A binder for the DUF1934 domain-containing protein of Polycladospora coralii faces a mixed surface. Its strands and loops put greasy side chains close to charged ones, mostly acidic, so covering the nonpolar parts risks burying polar groups without a partner.

The target sequence: MIPVKLMIESVIESDEAVNPEVIKQEMTGHLTIQDDEWILRYLEFAGTDEEVRTSVKSNPSQVTVVRKGAISYRQVYRLDRQTTSLIHTMAGETEMVVQTLSYDRQRVGNQGEIELSFYLDNAQERLGKYRLSIKWLEGVEDESA

The starting design, an 82-residue minibinder: MEEEVEEVEVGGKTYRLVRRGDRVYLEVEQPDGSFRPMLIMPAKPDEDLFEVLEKSFEYPGRVNPAQFRPFERIYEAFRERR

Here is the predicted structure of the unmutated complex.
């Protein structure tokens, strides 16, 4: 396990009134590398009722995102087919269809990046176009000012 | 014994909230006039359709805002009918 600092950016291009929306997150986590598979694990909203444990598993052909906690789902991104995910919360469930448009990853020195673009559909309705960028810095020590 | 239903139109599409047993469904009208479920929500007997929707939108919107942003416009349309 390698400690990492993660920088995650989500860009939403579907809202004609707000174009585009950018959501940025930073957190710490851990990276595991086995052959060509990279697994990032991190915690969001720690210590609250909204806590979510997230894993991102990347190999050359696909990315699998698993979230468990306040929201639970498994979402697969791969270029060769659409995938379906069922999203559960205390307040309900919904089904998303993911159509992956691009997938690139690289790891150079102590830095890594996964970049995805995709459509989400719900009830056969196109919800929008999304870009997800996951960047990390490996070997992050506790940074005191 | 009329089934509890509310409808709105957003962006030229018809959406409805329908209570069926212990659940409320948010649905969207298809070209053939049928409806498909978008979101399935547990409901208590004493919650009205808008209370159920508000609960279901508020929570996921905080923890997964990117994927739930599109439902926000639909939620606001129902809220304006209250």
């Amino acid at each position: 396990m390698i400690p990492v600092k993660l920088m995650i950016e989500s860009v939403i291009e579907s809202d004609e009134a707000v174009n585009p929306e950018v959501i940025k997150q930073e957190m710490t986590g851990h990276l595991t590398i086995q052959d060509d598979e990279w697994i990032l694990r991190y915690l969001e909203f720690a210590g609250t009722d909204e806590e979510v444990r997230t894993s991102v598993k990347s190999n050359p052909s696909q990315v699998t995102v698993v979230r468990k906690g306040a929201i639970s789902y498994r979402q697969v991104y791969r270029l060769d087919r659409q995938t379906t995910s069922l999203i559960h919360t205390m307040a309900g469930e919904t089904e998303m269809v993911v159509q992956t448009l691009s997938y690139d990853r690289q790891r150079v020195g102590n830095q890594g990046e996964i970049e995805l673009s995709f459509y989400l559909d719900n009830a056969q309705e196109r919800l929008g176009k999304y870009r997800l960028s996951i960047k990390w810095l490996e070997g992050v020590e506790d940074e005191s000012a | 014994m009329e089934e509890e239903v509310e409808e709105v139109e957003v962006g030229g599409k018809t959406y409805r909230l329908v209570r069926r047993g212990d659940r409320v469904y948010l649905e969207v009208e298809q070209p053939d006039g049928s409806f498909r479920p978008m979101l399935i929500m547990p409901a208590k007997p004493d919650e009205d359709l808008f209370e159920v929707l508000e609960k279901s939108f508020e929570y996921p919107g905080r923890v997964n805002p990117a994927q739930f942003r599109p439902f926000e416009r639909i939620y606001e349309a129902f809220r304006e009918r209250r």

All structures and binding outcomes here come from computed predictions, and none is measured. Each variant is built on the running best and compared with it.

## R69N

Model output for R69N, in the binder's second helix, indicates impaired binding. The arginine lies against target E21 and forms a salt bridge with it, whereas the short, neutral asparagine finds no lasting partner. The binder also resettles on the target. Losing the charge pair is the likely cost.

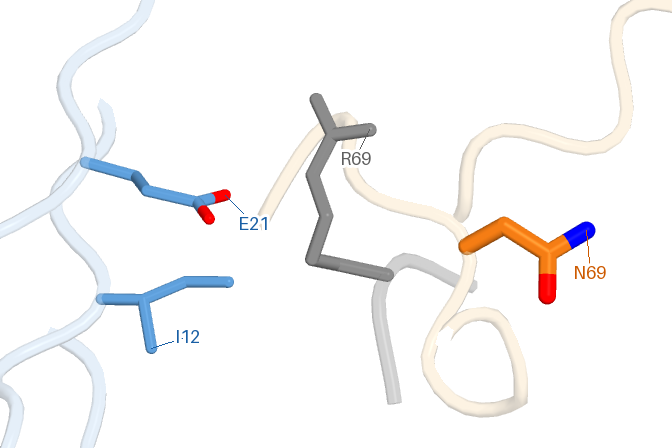
R69N near target I12 and E21, with the old side chain gray, the new one orange and target residues blue. Here and below, any dashes link polar atoms that lie close in one sampled model; the text goes by what most predictions agree on, which may be fewer bonds.

## F71N

The predicted outcome of F71N, in the same helix, is a loss. Phenylalanine rests against target M96 and N122. Asparagine leaves both and hydrogen-bonds to target E16 as the binder moves. That bond probably cannot repay the loss of a large nonpolar ring.

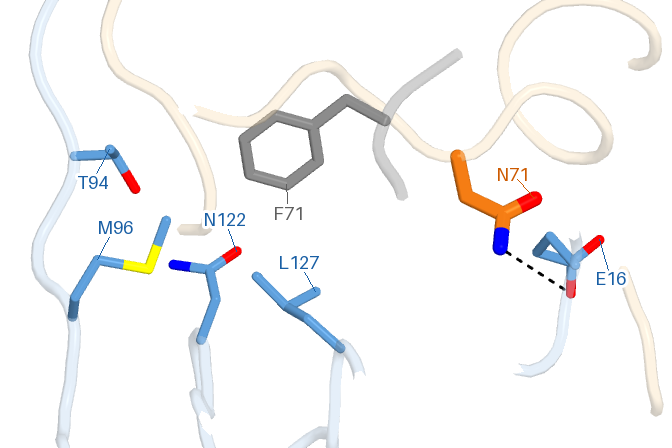
F71N with target E16, T94, M96, N122 and L127.

## K55R

For the binder carrying K55R, in the first helix, predicted association is on par with the running best. Both side chains are positive and only graze target A91. A salt bridge from binder R23 to target E93 disappears at no evident cost.

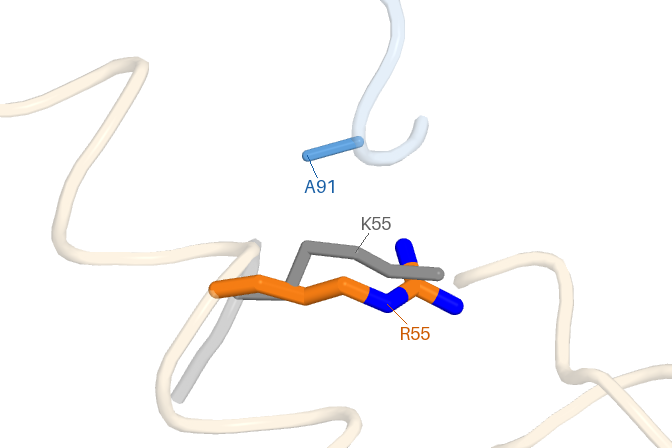
K55R beside target A91.

## F68Y

With F68Y installed in the second helix, the design is expected to be an equivalent binder. Either ring sits against target I87 and T94, so the added hydroxyl seems to be tolerated without contributing much.

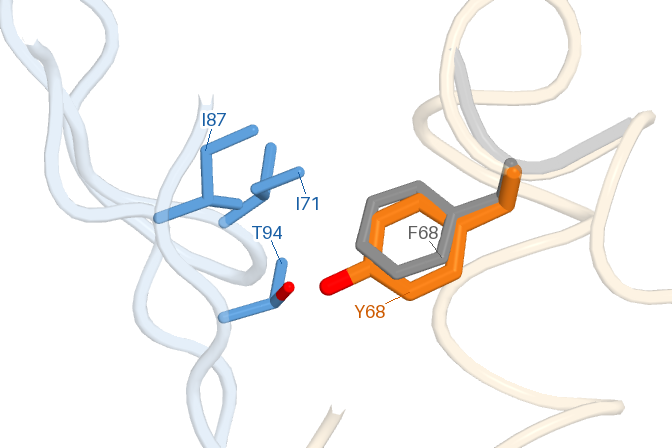
F68Y with target I71, I87 and T94.

## V28R

The V28R variant, altered in the third strand, is modelled to bind about as well as the running best. Arginine keeps valine's contact with target E125, adding a salt bridge to it and a hydrogen bond to the backbone of target N122. The cost of desolvating and ordering a long side chain may cancel these gains.

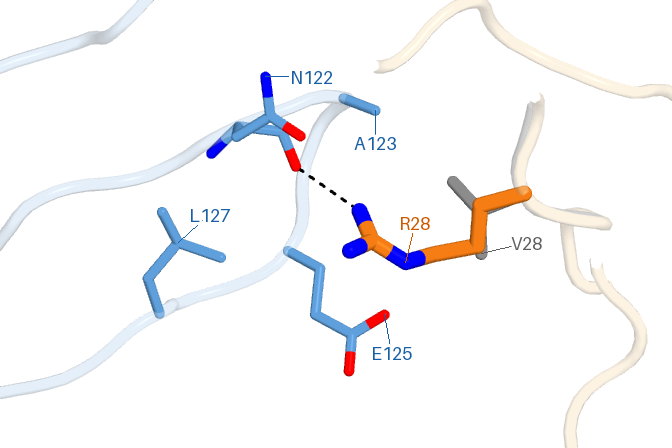
V28R with target N122, A123, E125 and L127.

## I40V

Against the target, the I40V form is predicted to perform on a par with the running best. This fourth-strand residue hydrogen-bonds to target E93 backbone to backbone, which valine does just as isoleucine does.

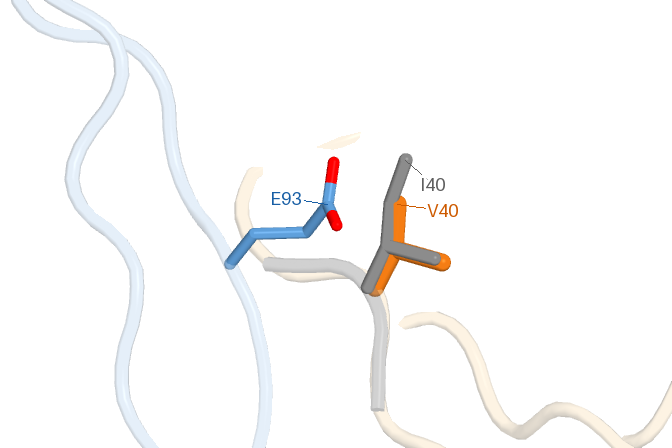
I40V beside target E93.

## N64D

Model output for N64D, in the loop between the helices, indicates improved binding. Asparagine simply leans on target I71. Aspartate retains that contact, forms a salt bridge with target R67 and hydrogen-bonds to target Y73. The two side chains are nearly the same size, so the gain plausibly comes from placing a negative charge beside complementary partners. N64D is carried forward.

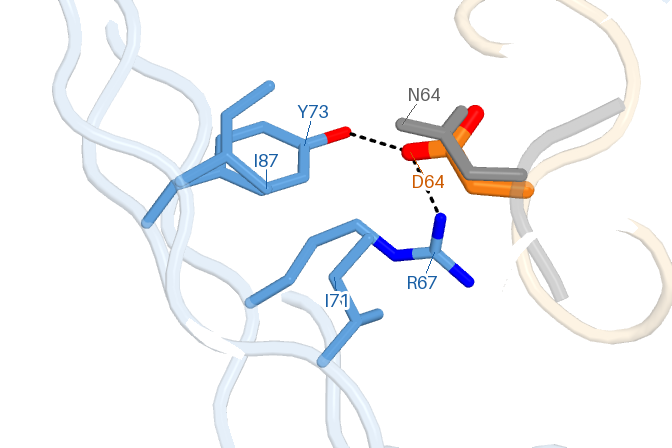
N64D with target R67, I71, Y73 and I87.

## S56G

The computed outcome of S56G, in the first helix, is an improvement. Serine touches target A91 and hydrogen-bonds to its backbone, while glycine hardly reaches it. Binder M38 also loses contact with target A123. These losses do not explain the gain, but S56G joins the running best.

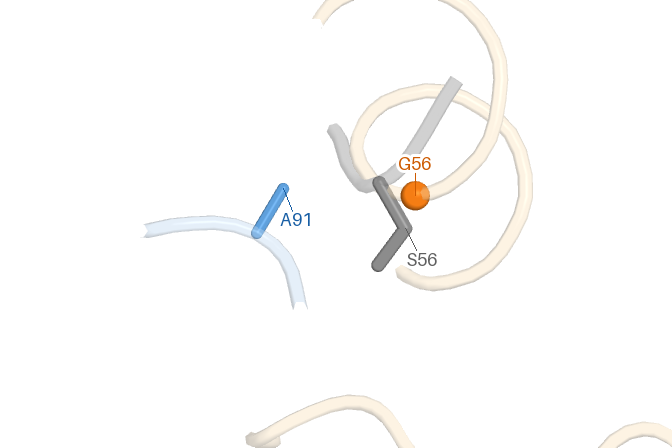
S56G beside target A91.

## E29G and P37T

For the binder carrying E29G and P37T, in the third and fourth strands, predicted association matches the running best. Binder E29 only brushes target E125, and glycine has no persistent contact. Proline and threonine at 37 both skim target A123. Both positions appear peripheral, and neither substitution is kept.

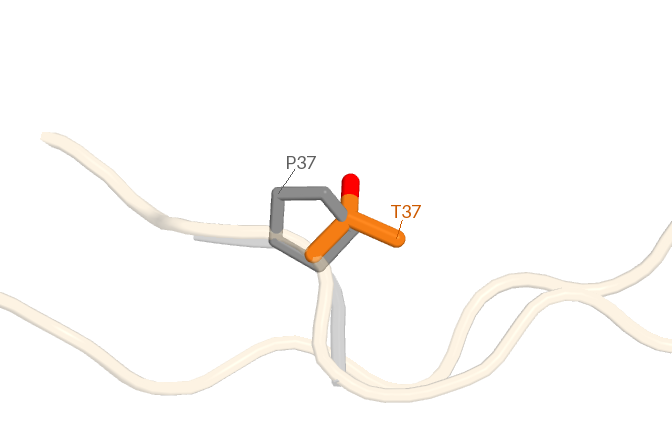
P37T, with no target residue near enough to be drawn.

## L39F and V63L

With L39F and V63L installed, the design is expected to be a superior binder. In the fourth strand, phenylalanine extends leucine's contact with target T94 to G92 and E93. In the first helix, leucine keeps valine's contacts with target F45, E50 and I71 and its backbone hydrogen bond to target R67, and also reaches target A70. Fuller nonpolar coverage may explain the gain, though this variant cannot divide the credit. Both are carried forward.

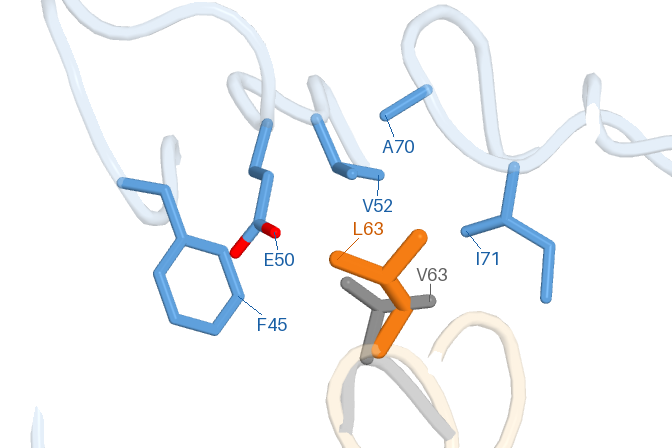
V63L with target F45, E50, V52, A70 and I71.

## R69D

The R69D variant is predicted to bind far worse than the running best. The salt bridge to target E21 gives way to two negative charges close together, and binder R73 loses its hydrogen bond to the backbone of target E16. Asparagine here removes an attraction; aspartate probably adds repulsion as well.

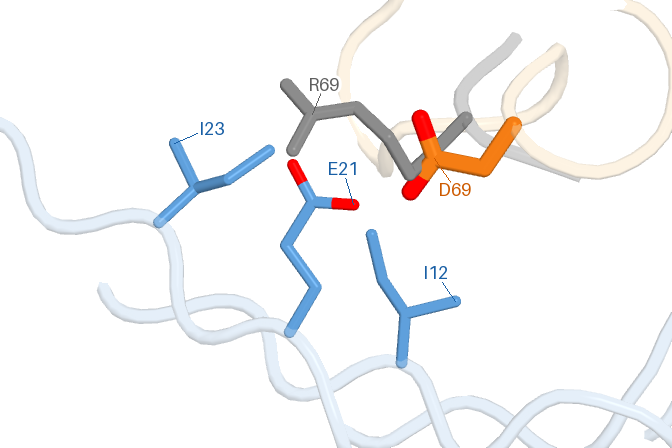
R69D with target I12, E21 and I23.

## P42K

In the model, the P42K form performs worse than the running best. Proline, in the fourth strand, nestles against target A91. Lysine replaces this with a hydrogen bond between the backbones, while binder Y59 loses contact with target T89 and A91. The snug fit around this target loop may be worth more than the new bond.

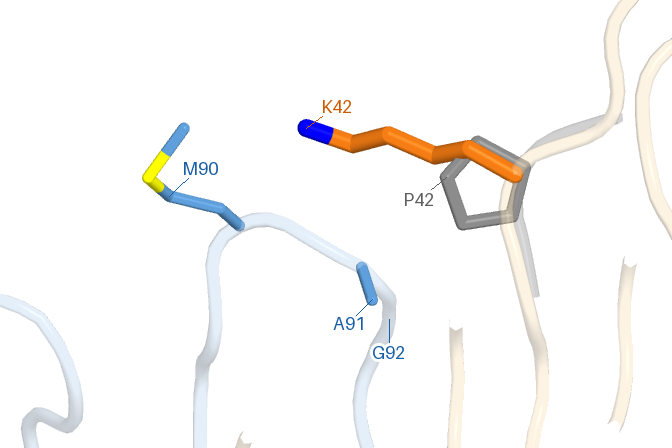
P42K with target M90, A91 and G92.

## L63Y

Model output for L63Y indicates impaired binding. Tyrosine keeps all of leucine's partners and adds a hydrogen bond to target E50. However, binder Y59 loses contact with that glutamate, and binder A66 loses its backbone hydrogen bond to target Y130. The larger ring may displace its neighbours.

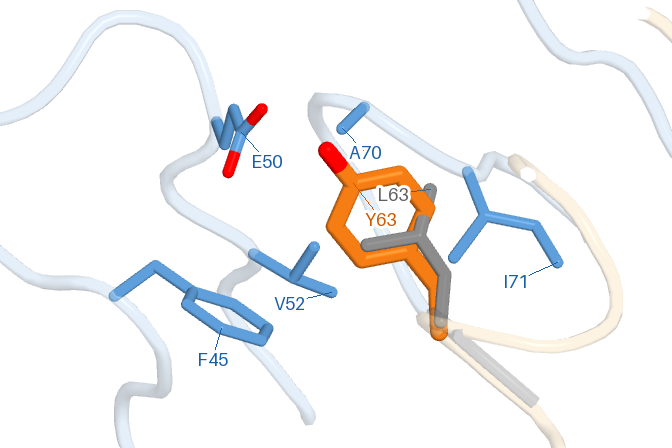
L63Y with target F45, E50, V52, A70 and I71.

## F39A

The predicted outcome of F39A is essentially no change. Alanine gives up the ring's spread across target G92, E93 and T94, keeping only glancing contact with the last two. The ring therefore looks dispensable, which suggests that V63L supplies the gain in the earlier pair. F39 stays in the running best.

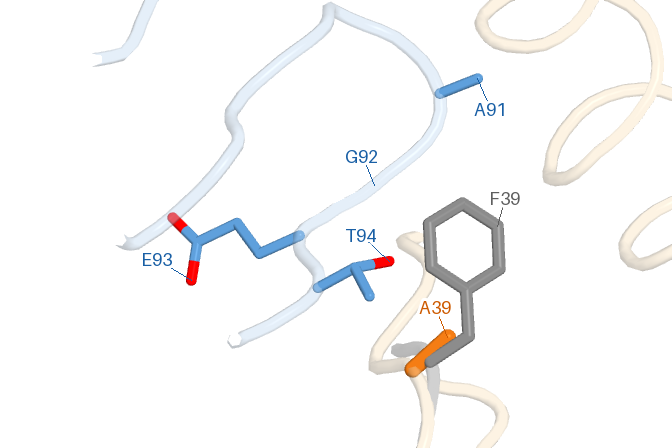
F39A with target A91, G92, E93 and T94.

## R62W

For the binder carrying R62W, in the first helix, predicted association is disfavored relative to the running best. Tryptophan lies against target F45 and E50 but cannot replace arginine's salt bridge to E50. Covering a carboxylate without balancing its charge is probably a poor trade.

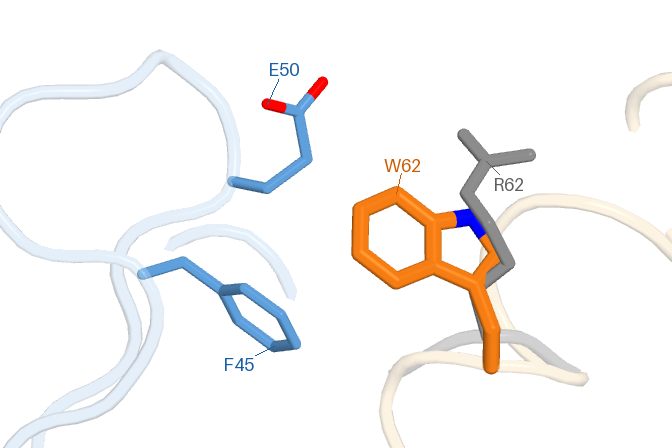
R62W with target F45 and E50.

## L63N

With L63N installed, the design is expected to be an inferior binder. Asparagine retains the contact with target I71 and the backbone bond to R67, and hydrogen-bonds to the backbone of target E50, but it no longer rests on target F45 or A70. Taken with valine and tyrosine, this suggests that the site prefers a nonpolar side chain of about leucine's size.

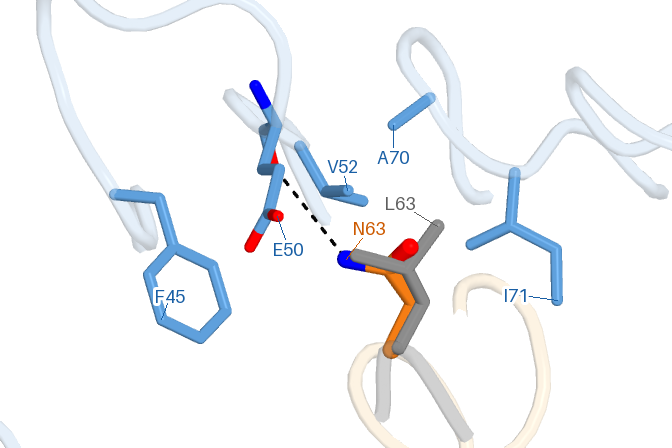
L63N with target F45, E50, V52, A70 and I71.

## F68W

The F68W variant is modelled to bind about as well as the running best. Tryptophan meets target I87 and T94, as phenylalanine and tyrosine do. There seems to be room for a larger ring, but no reward for it.

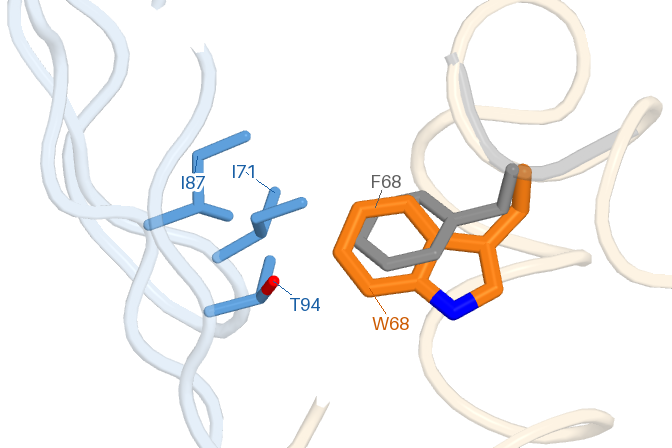
F68W with target I71, I87 and T94.

## F71E

Against the target, the F71E form is predicted to perform far worse than the running best. Glutamate abandons the ring's contacts with target M96, N122 and L127 and ends up beside the like-charged target E16, with the binder repositioned. As with asparagine, a nonpolar anchor is lost, and repulsion likely deepens the penalty.

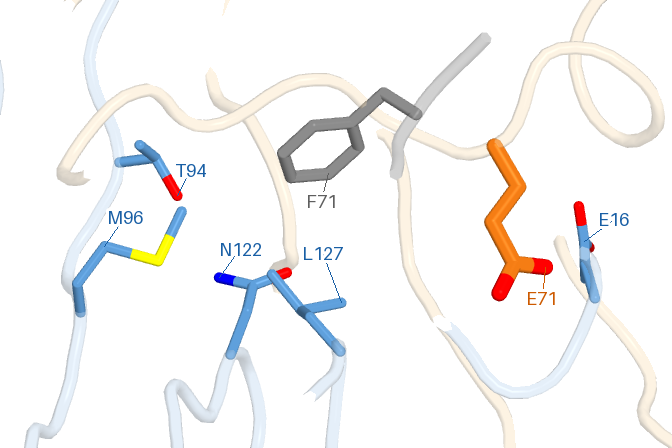
F71E with target E16, T94, M96, N122 and L127.

## K13A and R73L

Model output for K13A with R73L indicates impaired binding. In the second strand, alanine loses lysine's salt bridge to target E125 and scarcely reaches it. In the second helix, leucine still touches target E16 but lacks arginine's salt bridge and its hydrogen bond to that residue's backbone. Either lost charge pair could be responsible, or both.

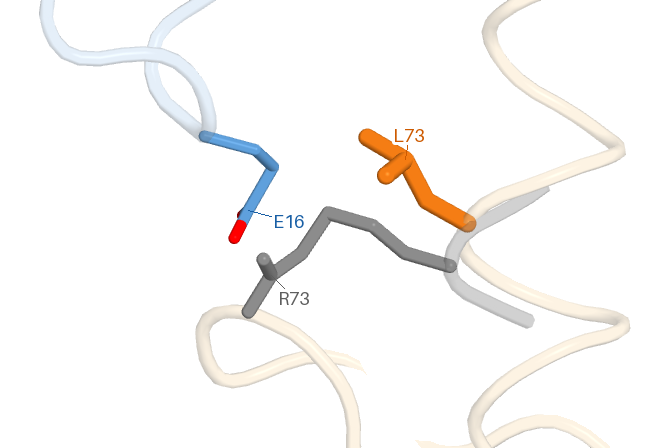
R73L beside target E16.

## What the predictions favor

The overall best design carries L39F, S56G, V63L and N64D, and is predicted to bind far better than the start, with a confidently modelled interface.

Its sequence: MEEEVEEVEVGGKTYRLVRRGDRVYLEVEQPDGSFRPMFIMPAKPDEDLFEVLEKGFEYPGRLDPAQFRPFERIYEAFRERR

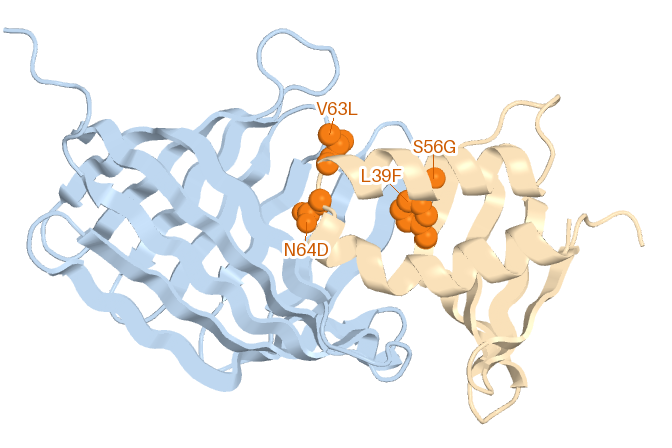
The final complex, with the target pale blue, the binder pale orange and side chains that differ from the start as orange spheres.

The predictions favor nonpolar anchors with matched charges around them. Binder position 63 suits leucine, against target F45, A70 and I71, and position 71 suits phenylalanine, against target M96, N122 and L127. Position 68 accepts any of the aromatic rings tried over target I87 and T94. Near target A91, proline is favored at binder position 42 and glycine at 56, the latter for unclear reasons.

For charge, the model favors aspartate at binder position 64, facing target R67 and Y73, and arginines at 62 and 69, facing target E50 and E21. Binder K13 and R73, tested only together, are best retained opposite target E125 and E16. The fourth strand binds target E93 through its backbone, and the side chains tried at binder positions 39 and 40 make little difference on their own.

Above all, the predictions argue against acidic residues at binder positions 69 and 71, near the target's glutamates. They also disfavor small polar replacements for the anchors at 63 and 71, tyrosine at 63, and trading a salt bridge for bulk at 62. An added hydrogen bond alone is no assurance of better predicted binding.